# Side-chain swaps in a minibinder against a PemK/MazF family toxin

The surface covered by the binder had two parts: a helical stretch displaying hydrophobic side chains among polar ones, and a group of strands and loops rich in charged residues. It belonged to a PemK/MazF family toxin of a type II toxin-antitoxin system from Bacillaceae.

Target sequence: MKAREIYRLNHRYQEGHGDKVRPVLVFILTSTPKEFIALKITKTPRPQNRVEIEHWEKANLDYVSYVQCDVFTVFSLEGEAELIGTLEQSDYDKVVLKFNEFYPILMMQKEYEESLKRP

Starting 94-residue minibinder: NLVDTLLKMIDAILDELIDEPADNPDEIARRIRANIYLLKKFGKYSKKQKKRLRKFAKKGEKVIKKYSKDGDYAEVVKAIKKMQKTRKKLLKSN

The predicted pose of the binder on its target:
């Protein structure tokens, strides 16, 4: 599992929903094995917070798609998830630049959410 | 400016939800609540703006409530539009 890889999460990760699984981008690996920061991939443009994947065919996607950069999920990947493809480096670099616009706020949001868990 | 970026992020969330139902209502709730918390924490507001911010936060909670797993999407869109109306007035001087 490497940065820039695109996975389709299987039924095990969304058991009980019954709907199609949205593809996710492996954006940043954590120090925990098989754990990564995931960004969702969608088919709807939003220039303020989504980056167009210019080379979507080379990434083995079936339609022009966008990476959402203003929200992330920490996800743990077991050996059963489907590797779809890999984002081209130029598209990944655009994602890094856009994500960095939101990173300071995303860290503050994460700190707030963690504070809600403490007694 | 931090407040400007937070408002842009909220505007994007609301526009996104008008165009399509969210895949994960819990994610949307977290995003709305976290952004409003940070607006309250880091912004400097007049007395009138603080009242508008409380109203804006109440509209945000209404959007979250209507965004149930079995909720009526038309009702969610109505709630989002009311939140957007309050957003437009939020930082006005008067």
């Amino acid at each position: 599992m490497k940065a820039r890889e695109i996975y389709r999460l299987n039924h095990r990760y969304q058991e009980g929903h019954g709907d199609k699984v949205r593809p996710v981008l492996v954006f940043i690996l954590t120090s925990t094995p098989k754990e990564f920061i995931a960004l969702k991939i969608t088919k709807t443009p939003r220039p303020q917070n989504r980056v167009e994947i210019e080379h979507w065919e080379k990434a083995n996607l079936d339609y022009v798609s966008y990476v959402q950069c203003d929200v992330f999920t920490v996800f743990s990947l077991e050996g059963e998830a489907e590797l779809i493809g890999t984002l081209e480096q130029s598209d990944y670099d655009k994602v890094v630049l856009k994500f960095n616009e939101f990173y300071p706020i995303l860290m503050m949001q994460k700190e707030y959410e963690e504070s809600l868990k403490r007694p | 400016n931090l407040v400007d970026t937070l408002l842009k992020m909220i505007d994007a969330i609301l526009d996104e939800l008008i165009d399509e139902p969210a895949d994960n209502p819990d994610e949307i709730a977290r995003r709305i609540r976290a952004n409003i918390y940070l607006l309250k924490k880091f912004g400097k507001y007049s007395k009138k703006q603080k009242k508008r911010l409380r109203k804006f936060a109440k509209k945000g909670e209404k959007v979250i409530k209507k965004y149930s797993k079995d909720g009526d999407y038309a009702e969610v869109v109505k709630a989002i539009k009311k939140m957007q109306k309050t957003r437009k007035k939020l930082l006005k001087s008067n």

All structures were predicted, and every binding outcome was computed from their interfaces rather than measured.

On the binder's first helix, L2, T5, L6 and M9 lay against a patch formed by target F102, I105 and M108. Binder E16, D19 and the loop residue D23 paired with target R50, R46 and R22, respectively. The second helix covered target M108, Q109, Y112 and E113 and reached D70 and V71. Each mutant was made from, and compared with, the best design so far, called the template.

## 1. L2E/A34K

L2E/A34K gave a predicted loss. In the first helix, binder L2 had touched target I105 and M108, whereas glutamate kept only I105. In the second, K34 retained alanine's contacts with target Q109 and Y112 and added a salt bridge to E113. However, binder D23, R30 and R31 lost contacts with target R22, E113 and V71, respectively. The longer side chain may have disturbed its neighbors, but the two swaps were not separated.

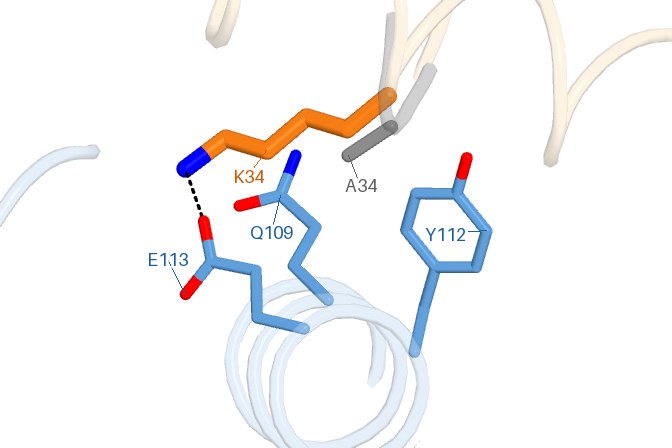
A34K beside target Q109, Y112 and E113, with the old side chain in gray, the new one in orange and target residues in blue. In every panel, a dashed line is a polar contact in that particular model; some don't hold up in repeat predictions, and the text doesn't count them.

## 2. Y37H

Y37H left predicted binding about the same, and the template was kept. Both rings rested against target Y112 from the second helix, suggesting that the smaller histidine sufficed for this contact.

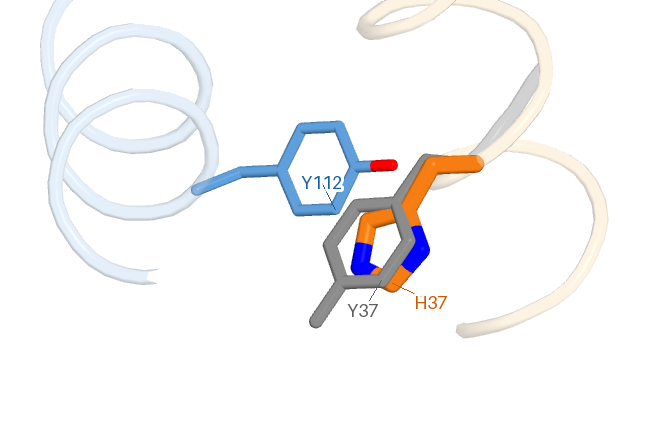
Y37H beside target Y112.

## 3. D19W/L38M

A large predicted loss followed D19W/L38M. Binder D19 had formed a salt bridge with target R46, while L38 had sat against target M108 and Q109. The mutant could not be placed reliably, so its contacts were unknown. Removing the charge in the first helix or exchanging branched leucine for flexible methionine in the second could each have contributed.

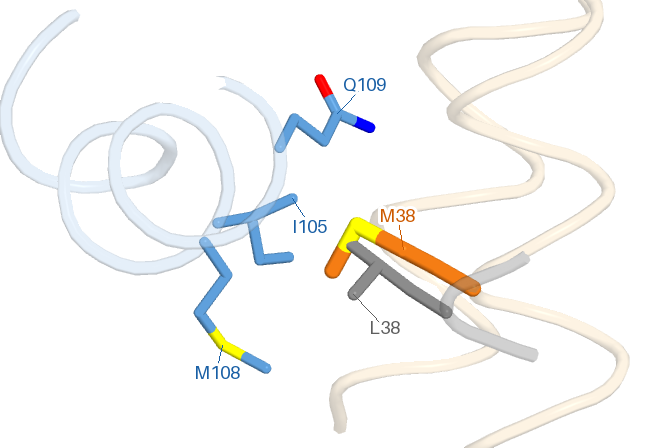
L38M with target I105, M108 and Q109.

## 4. E20L/A34I

E20L/A34I produced a large predicted loss. Binder E20, in a loop, had only grazed target T42 and T44, whereas A34 had lain against target Q109 and Y112. No dependable binding arrangement emerged for the mutant. Isoleucine is bulkier than alanine and less suited to helices, which offered a plausible cause, although E20L could not be excluded.

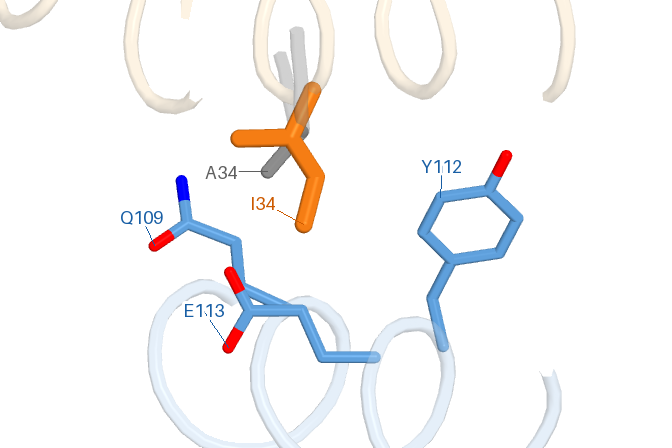
A34I with target Q109, Y112 and E113.

## 5. L2M/E16S

For L2M/E16S, the result was a predicted loss. Methionine preserved leucine's contacts with target I105 and M108. Farther along the first helix, E16 had made a salt bridge to target R50 and a hydrogen bond to target Q68, but the short, neutral serine scarcely reached R50. Losing these polar interactions seemed the likelier explanation, though neither swap was tested alone.

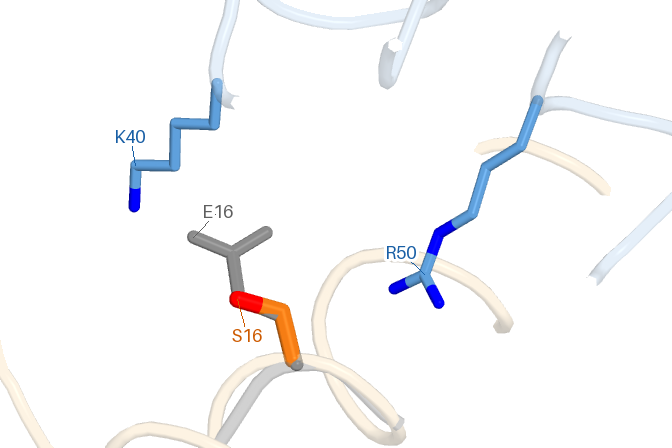
E16S near target K40 and R50, with the old binder laid onto the new pose.

## 6. L2N/Y37H

L2N/Y37H brought a predicted gain and became the template. Binder N2 kept leucine's contact with target I105 but not M108, and H37 took over tyrosine's contact with target Y112. Because Y37H alone had changed little, the gain pointed to L2N or to the combination. A polar side chain may suit this position near the chain's start, but the contacts did not explain the improvement.

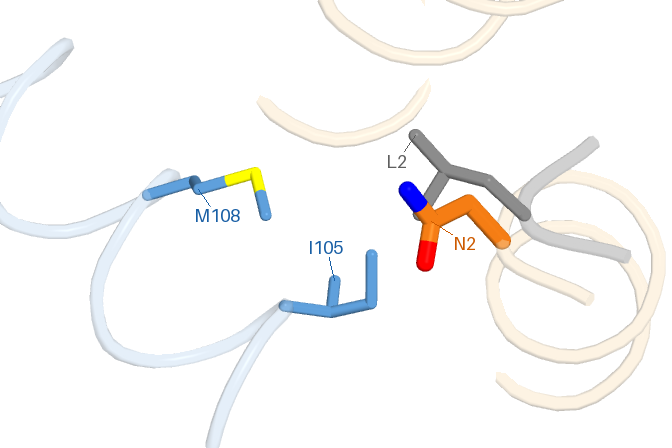
L2N beside target I105 and M108.

## 7. A34M

The single swap A34M caused a large predicted loss. Methionine touched target Q109 and Y112, as alanine had, and also reached E113, while binder D23 lost a salt bridge with target K20. The second helix probably needed to approach the target closely here, leaving little room for a long side chain. That reading also fitted the mutants containing lysine and isoleucine at this position.

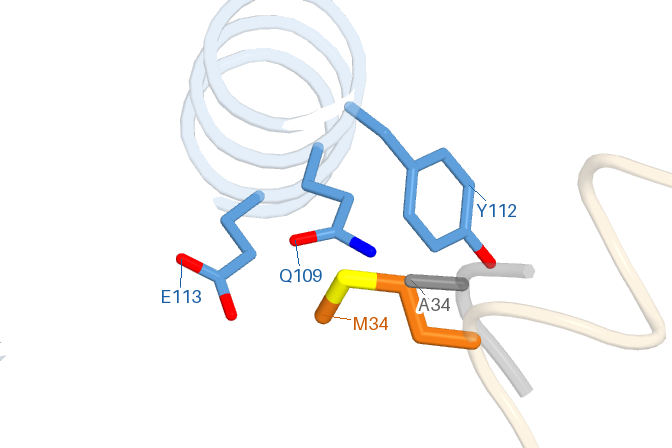
A34M with target Q109, Y112 and E113.

## 8. E16K/F42M

E16K/F42M led to a large predicted loss. In the template, binder E16 lay against target R46, paired with R50 and hydrogen-bonded to Q68. Lysine gave up these interactions and put a positive charge near target K40. In the second helix, M42 kept phenylalanine's contact with target M108 and added I105. Binder D23 also lost its link to target K20. Charge repulsion was the more plausible cause, although the effect of F42M remained unresolved.

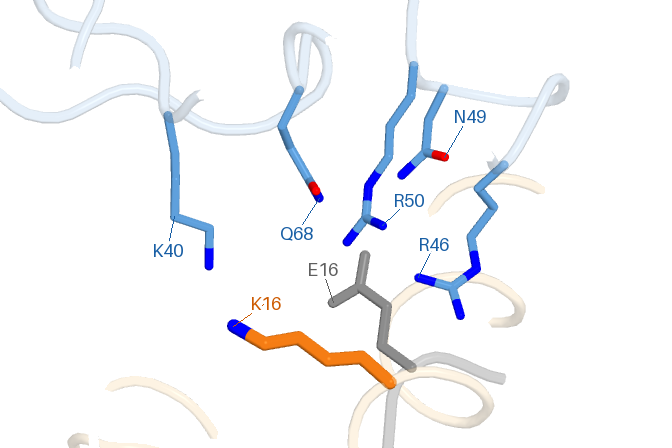
E16K among target K40, R46, N49, R50 and Q68.

## 9. R31H/N35D

A predicted loss accompanied R31H/N35D, both in the second helix. Binder R31 had leaned on target V71, whereas histidine hydrogen-bonded to target E113. D35 preserved asparagine's hydrogen bond to target Q109. Elsewhere, binder R30 met target L116 and the like-charged K117, and binder D23 parted from target K20. Shorter reach at position 31 or a new negative charge at 35 may have been unfavorable.

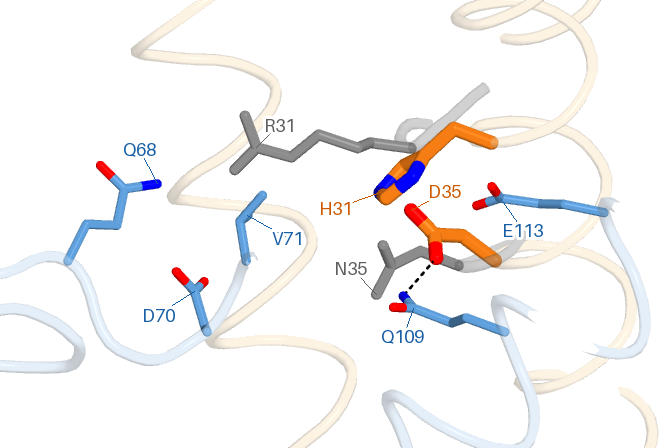
R31H/N35D with target Q68, D70, V71, Q109 and E113.

## 10. L38R

L38R alone was enough for a large predicted loss. Leucine had fitted against target M108 and Q109, but the arginine mutant had no trustworthy placement on the target. A long, charged side chain was probably costly to bury against this largely nonpolar patch.

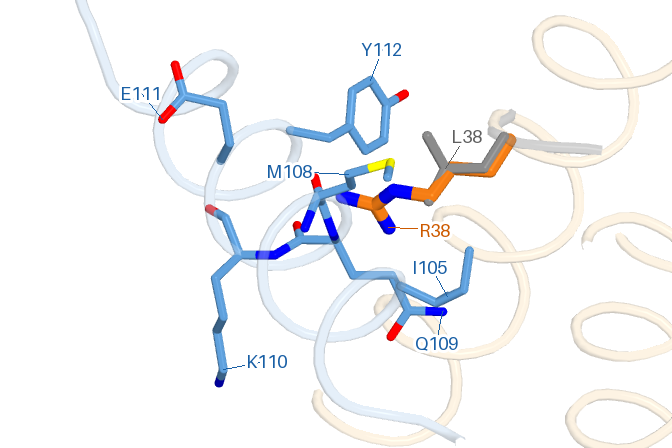
L38R laid onto the earlier design's pose, with target I105, M108, Q109 and Y112 among the residues drawn.

## 11. E16R/N35L

With E16R/N35L came a large predicted loss. Arginine replaced glutamate's favorable pairing with a positive charge close to target R22, K40 and R50. Leucine could not reproduce the hydrogen bond from binder N35 to target Q109 and only brushed target I105 and Q109. The binder shifted: its R31 engaged target Q109 and the backbone of D70, while its D23 lost salt bridges to target K20 and R22. As with E16K, repulsion was a likely contributor, though the swap was not isolated.

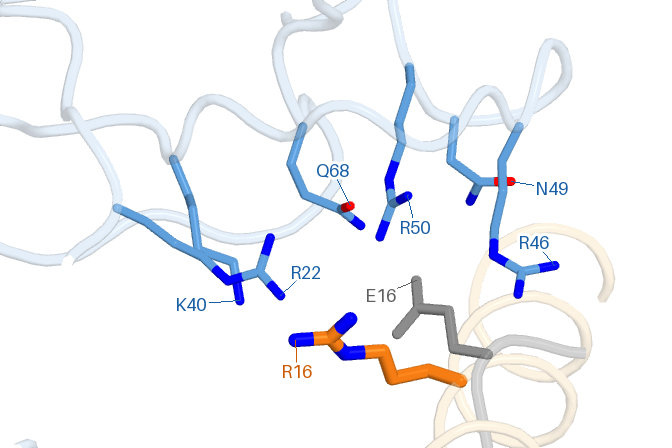
E16R among target R22, K40, R46, N49, R50 and Q68.

## 12. N2E

N2E made no appreciable predicted difference and was not carried forward. Both side chains touched target I105, although binder N35 lost its hydrogen bond to target Q109. This tolerance of glutamate suggested that A34K had been the damaging swap in the first mutant, with the caveat that the templates differed.

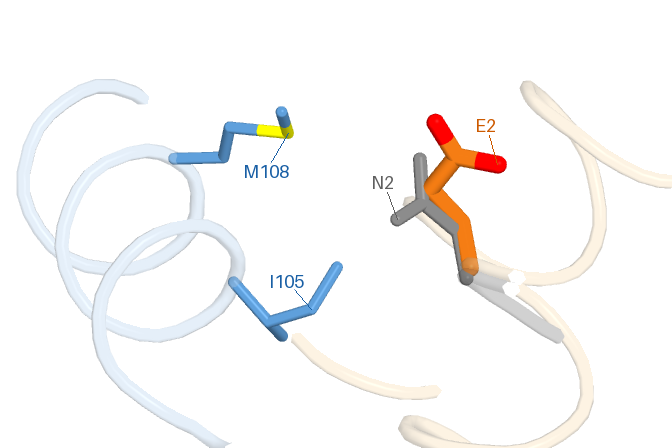
N2E beside target I105 and M108.

## 13. R31K

R31K resulted in a predicted loss. Arginine had rested on target V71, whereas lysine made only glancing contact with target V71 and E113. Since the charge was conserved, arginine's reach and broad guanidinium group appeared to matter, consistent with the earlier histidine-containing mutant.

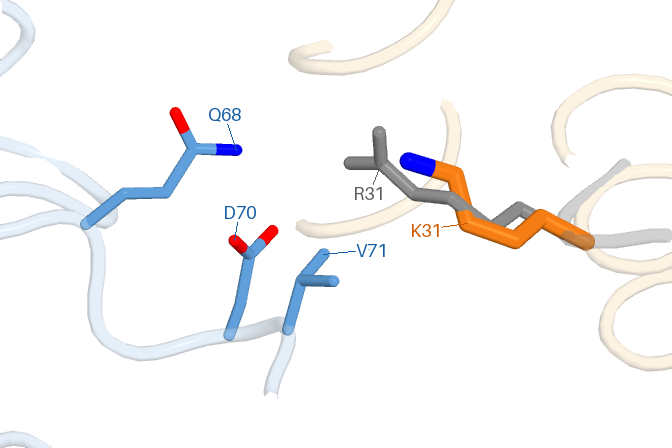
R31K near target Q68, D70 and V71.

## 14. N35Y

N35Y yielded a predicted gain and was added to the template. Asparagine's hydrogen bond to target Q109 gave way to faint contacts between tyrosine and target D70 and Q109. Binder L38 also lost contact with target Q109, and binder D23 with target K20, so these interactions appeared dispensable. The ring may have improved the overall fit, but the contacts offered no clear explanation.

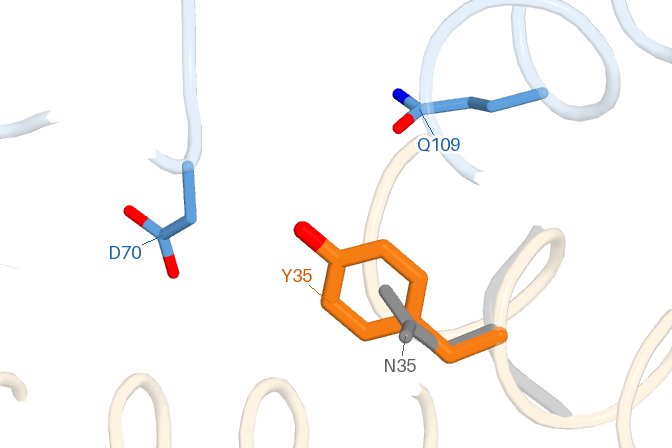
N35Y beside target D70 and Q109.

## 15. T86A

Predicted binding was essentially unchanged by T86A, and the template stood. Neither threonine nor alanine made persistent target contact from this site in the fourth helix, consistent with a tolerant position outside the interface.

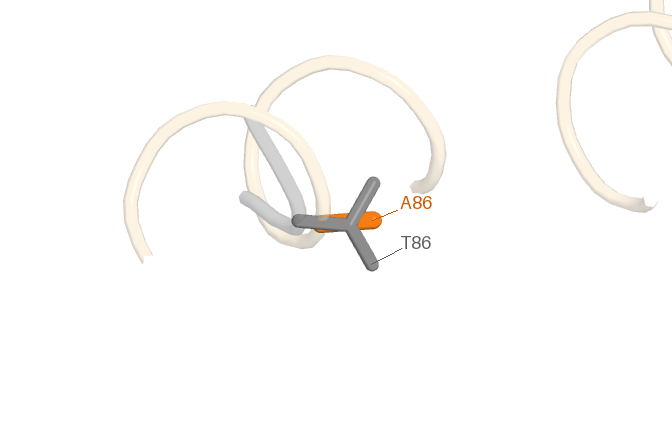
T86A, with no target residue close enough to be drawn.

## 16. Y45F/R87I

Y45F/R87I registered a predicted loss. Neither loop position 45 nor position 87 in the fourth helix steadily contacted the target, before or after. Elsewhere, binder R31 gained a hydrogen bond to the backbone of target D70, and binder Y35 engaged target I105 and Q109. Binder M9 and R30 lost contact with target D70 and E113, respectively. Removing a hydroxyl and a charge may have altered the binder's own structure, but the cause remained unclear.

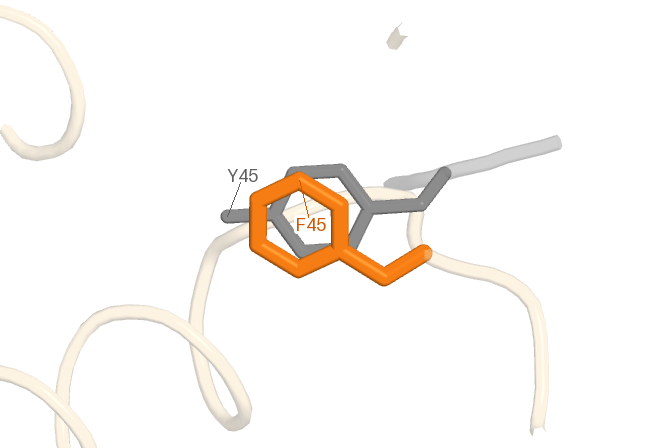
Y45F, with no target residue near enough to appear.

## 17. I80V/Q84L

I80V/Q84L gave neither a predicted gain nor a loss and was not retained. Both positions in the fourth helix lacked lasting target contact before and after the swaps. Binder E16 lost a salt bridge with target K40, suggesting that this particular pairing was not essential.

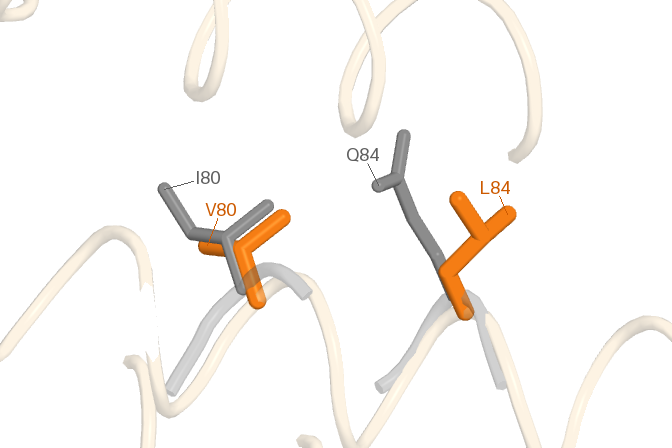
I80V/Q84L, with no target residue within drawing range.

## Final design and preferences of the target

The best design was mutant 14, which carried L2N/N35Y/Y37H. It showed a large predicted gain over the start, and its interface was modelled with confidence.

Final sequence: NNVDTLLKMIDAILDELIDEPADNPDEIARRIRAYIHLLKKFGKYSKKQKKRLRKFAKKGEKVIKKYSKDGDYAEVVKAIKKMQKTRKKLLKSN

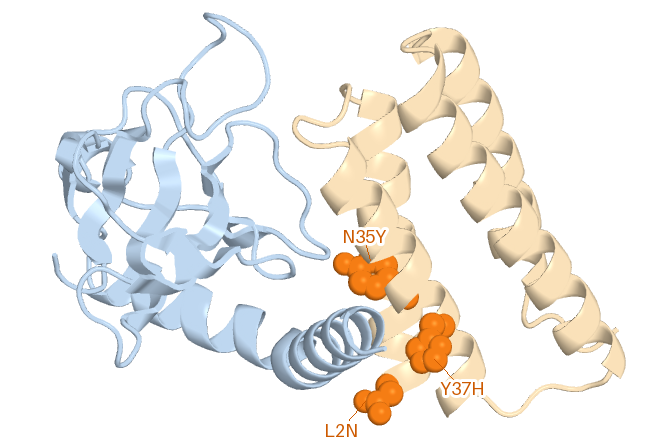
The whole final complex, with the target in pale blue, the binder in pale orange and side chains that differ from the start as orange spheres.

The predictions favored a binder that matched both parts of the surface. Binder T5, L6, M9, L38 and F42 covered the nonpolar patch of target F102, I105, L106 and M108, flanked by a salt bridge from binder K8 to target E101. Acidic side chains met the basic region: binder E16 paired with target K40 and R50, D19 with target R46, and D23 with target R22. Binder positions 5, 6, 8, 9 and 23 were never varied, so their roles rested on modelled contacts alone.

Along the second helix, the predictions favored arginine at 31 against target D70 and V71, a small alanine at 34, tyrosine at 35, histidine or tyrosine at 37, and leucine at 38. Position 2 accepted asparagine or glutamate. They disfavored extra bulk at 34, a shorter side chain at 31 and arginine at 38. On the less direct evidence of paired swaps, they also argued against removing the negative charge at 16 or 19, and especially against a positive charge at 16.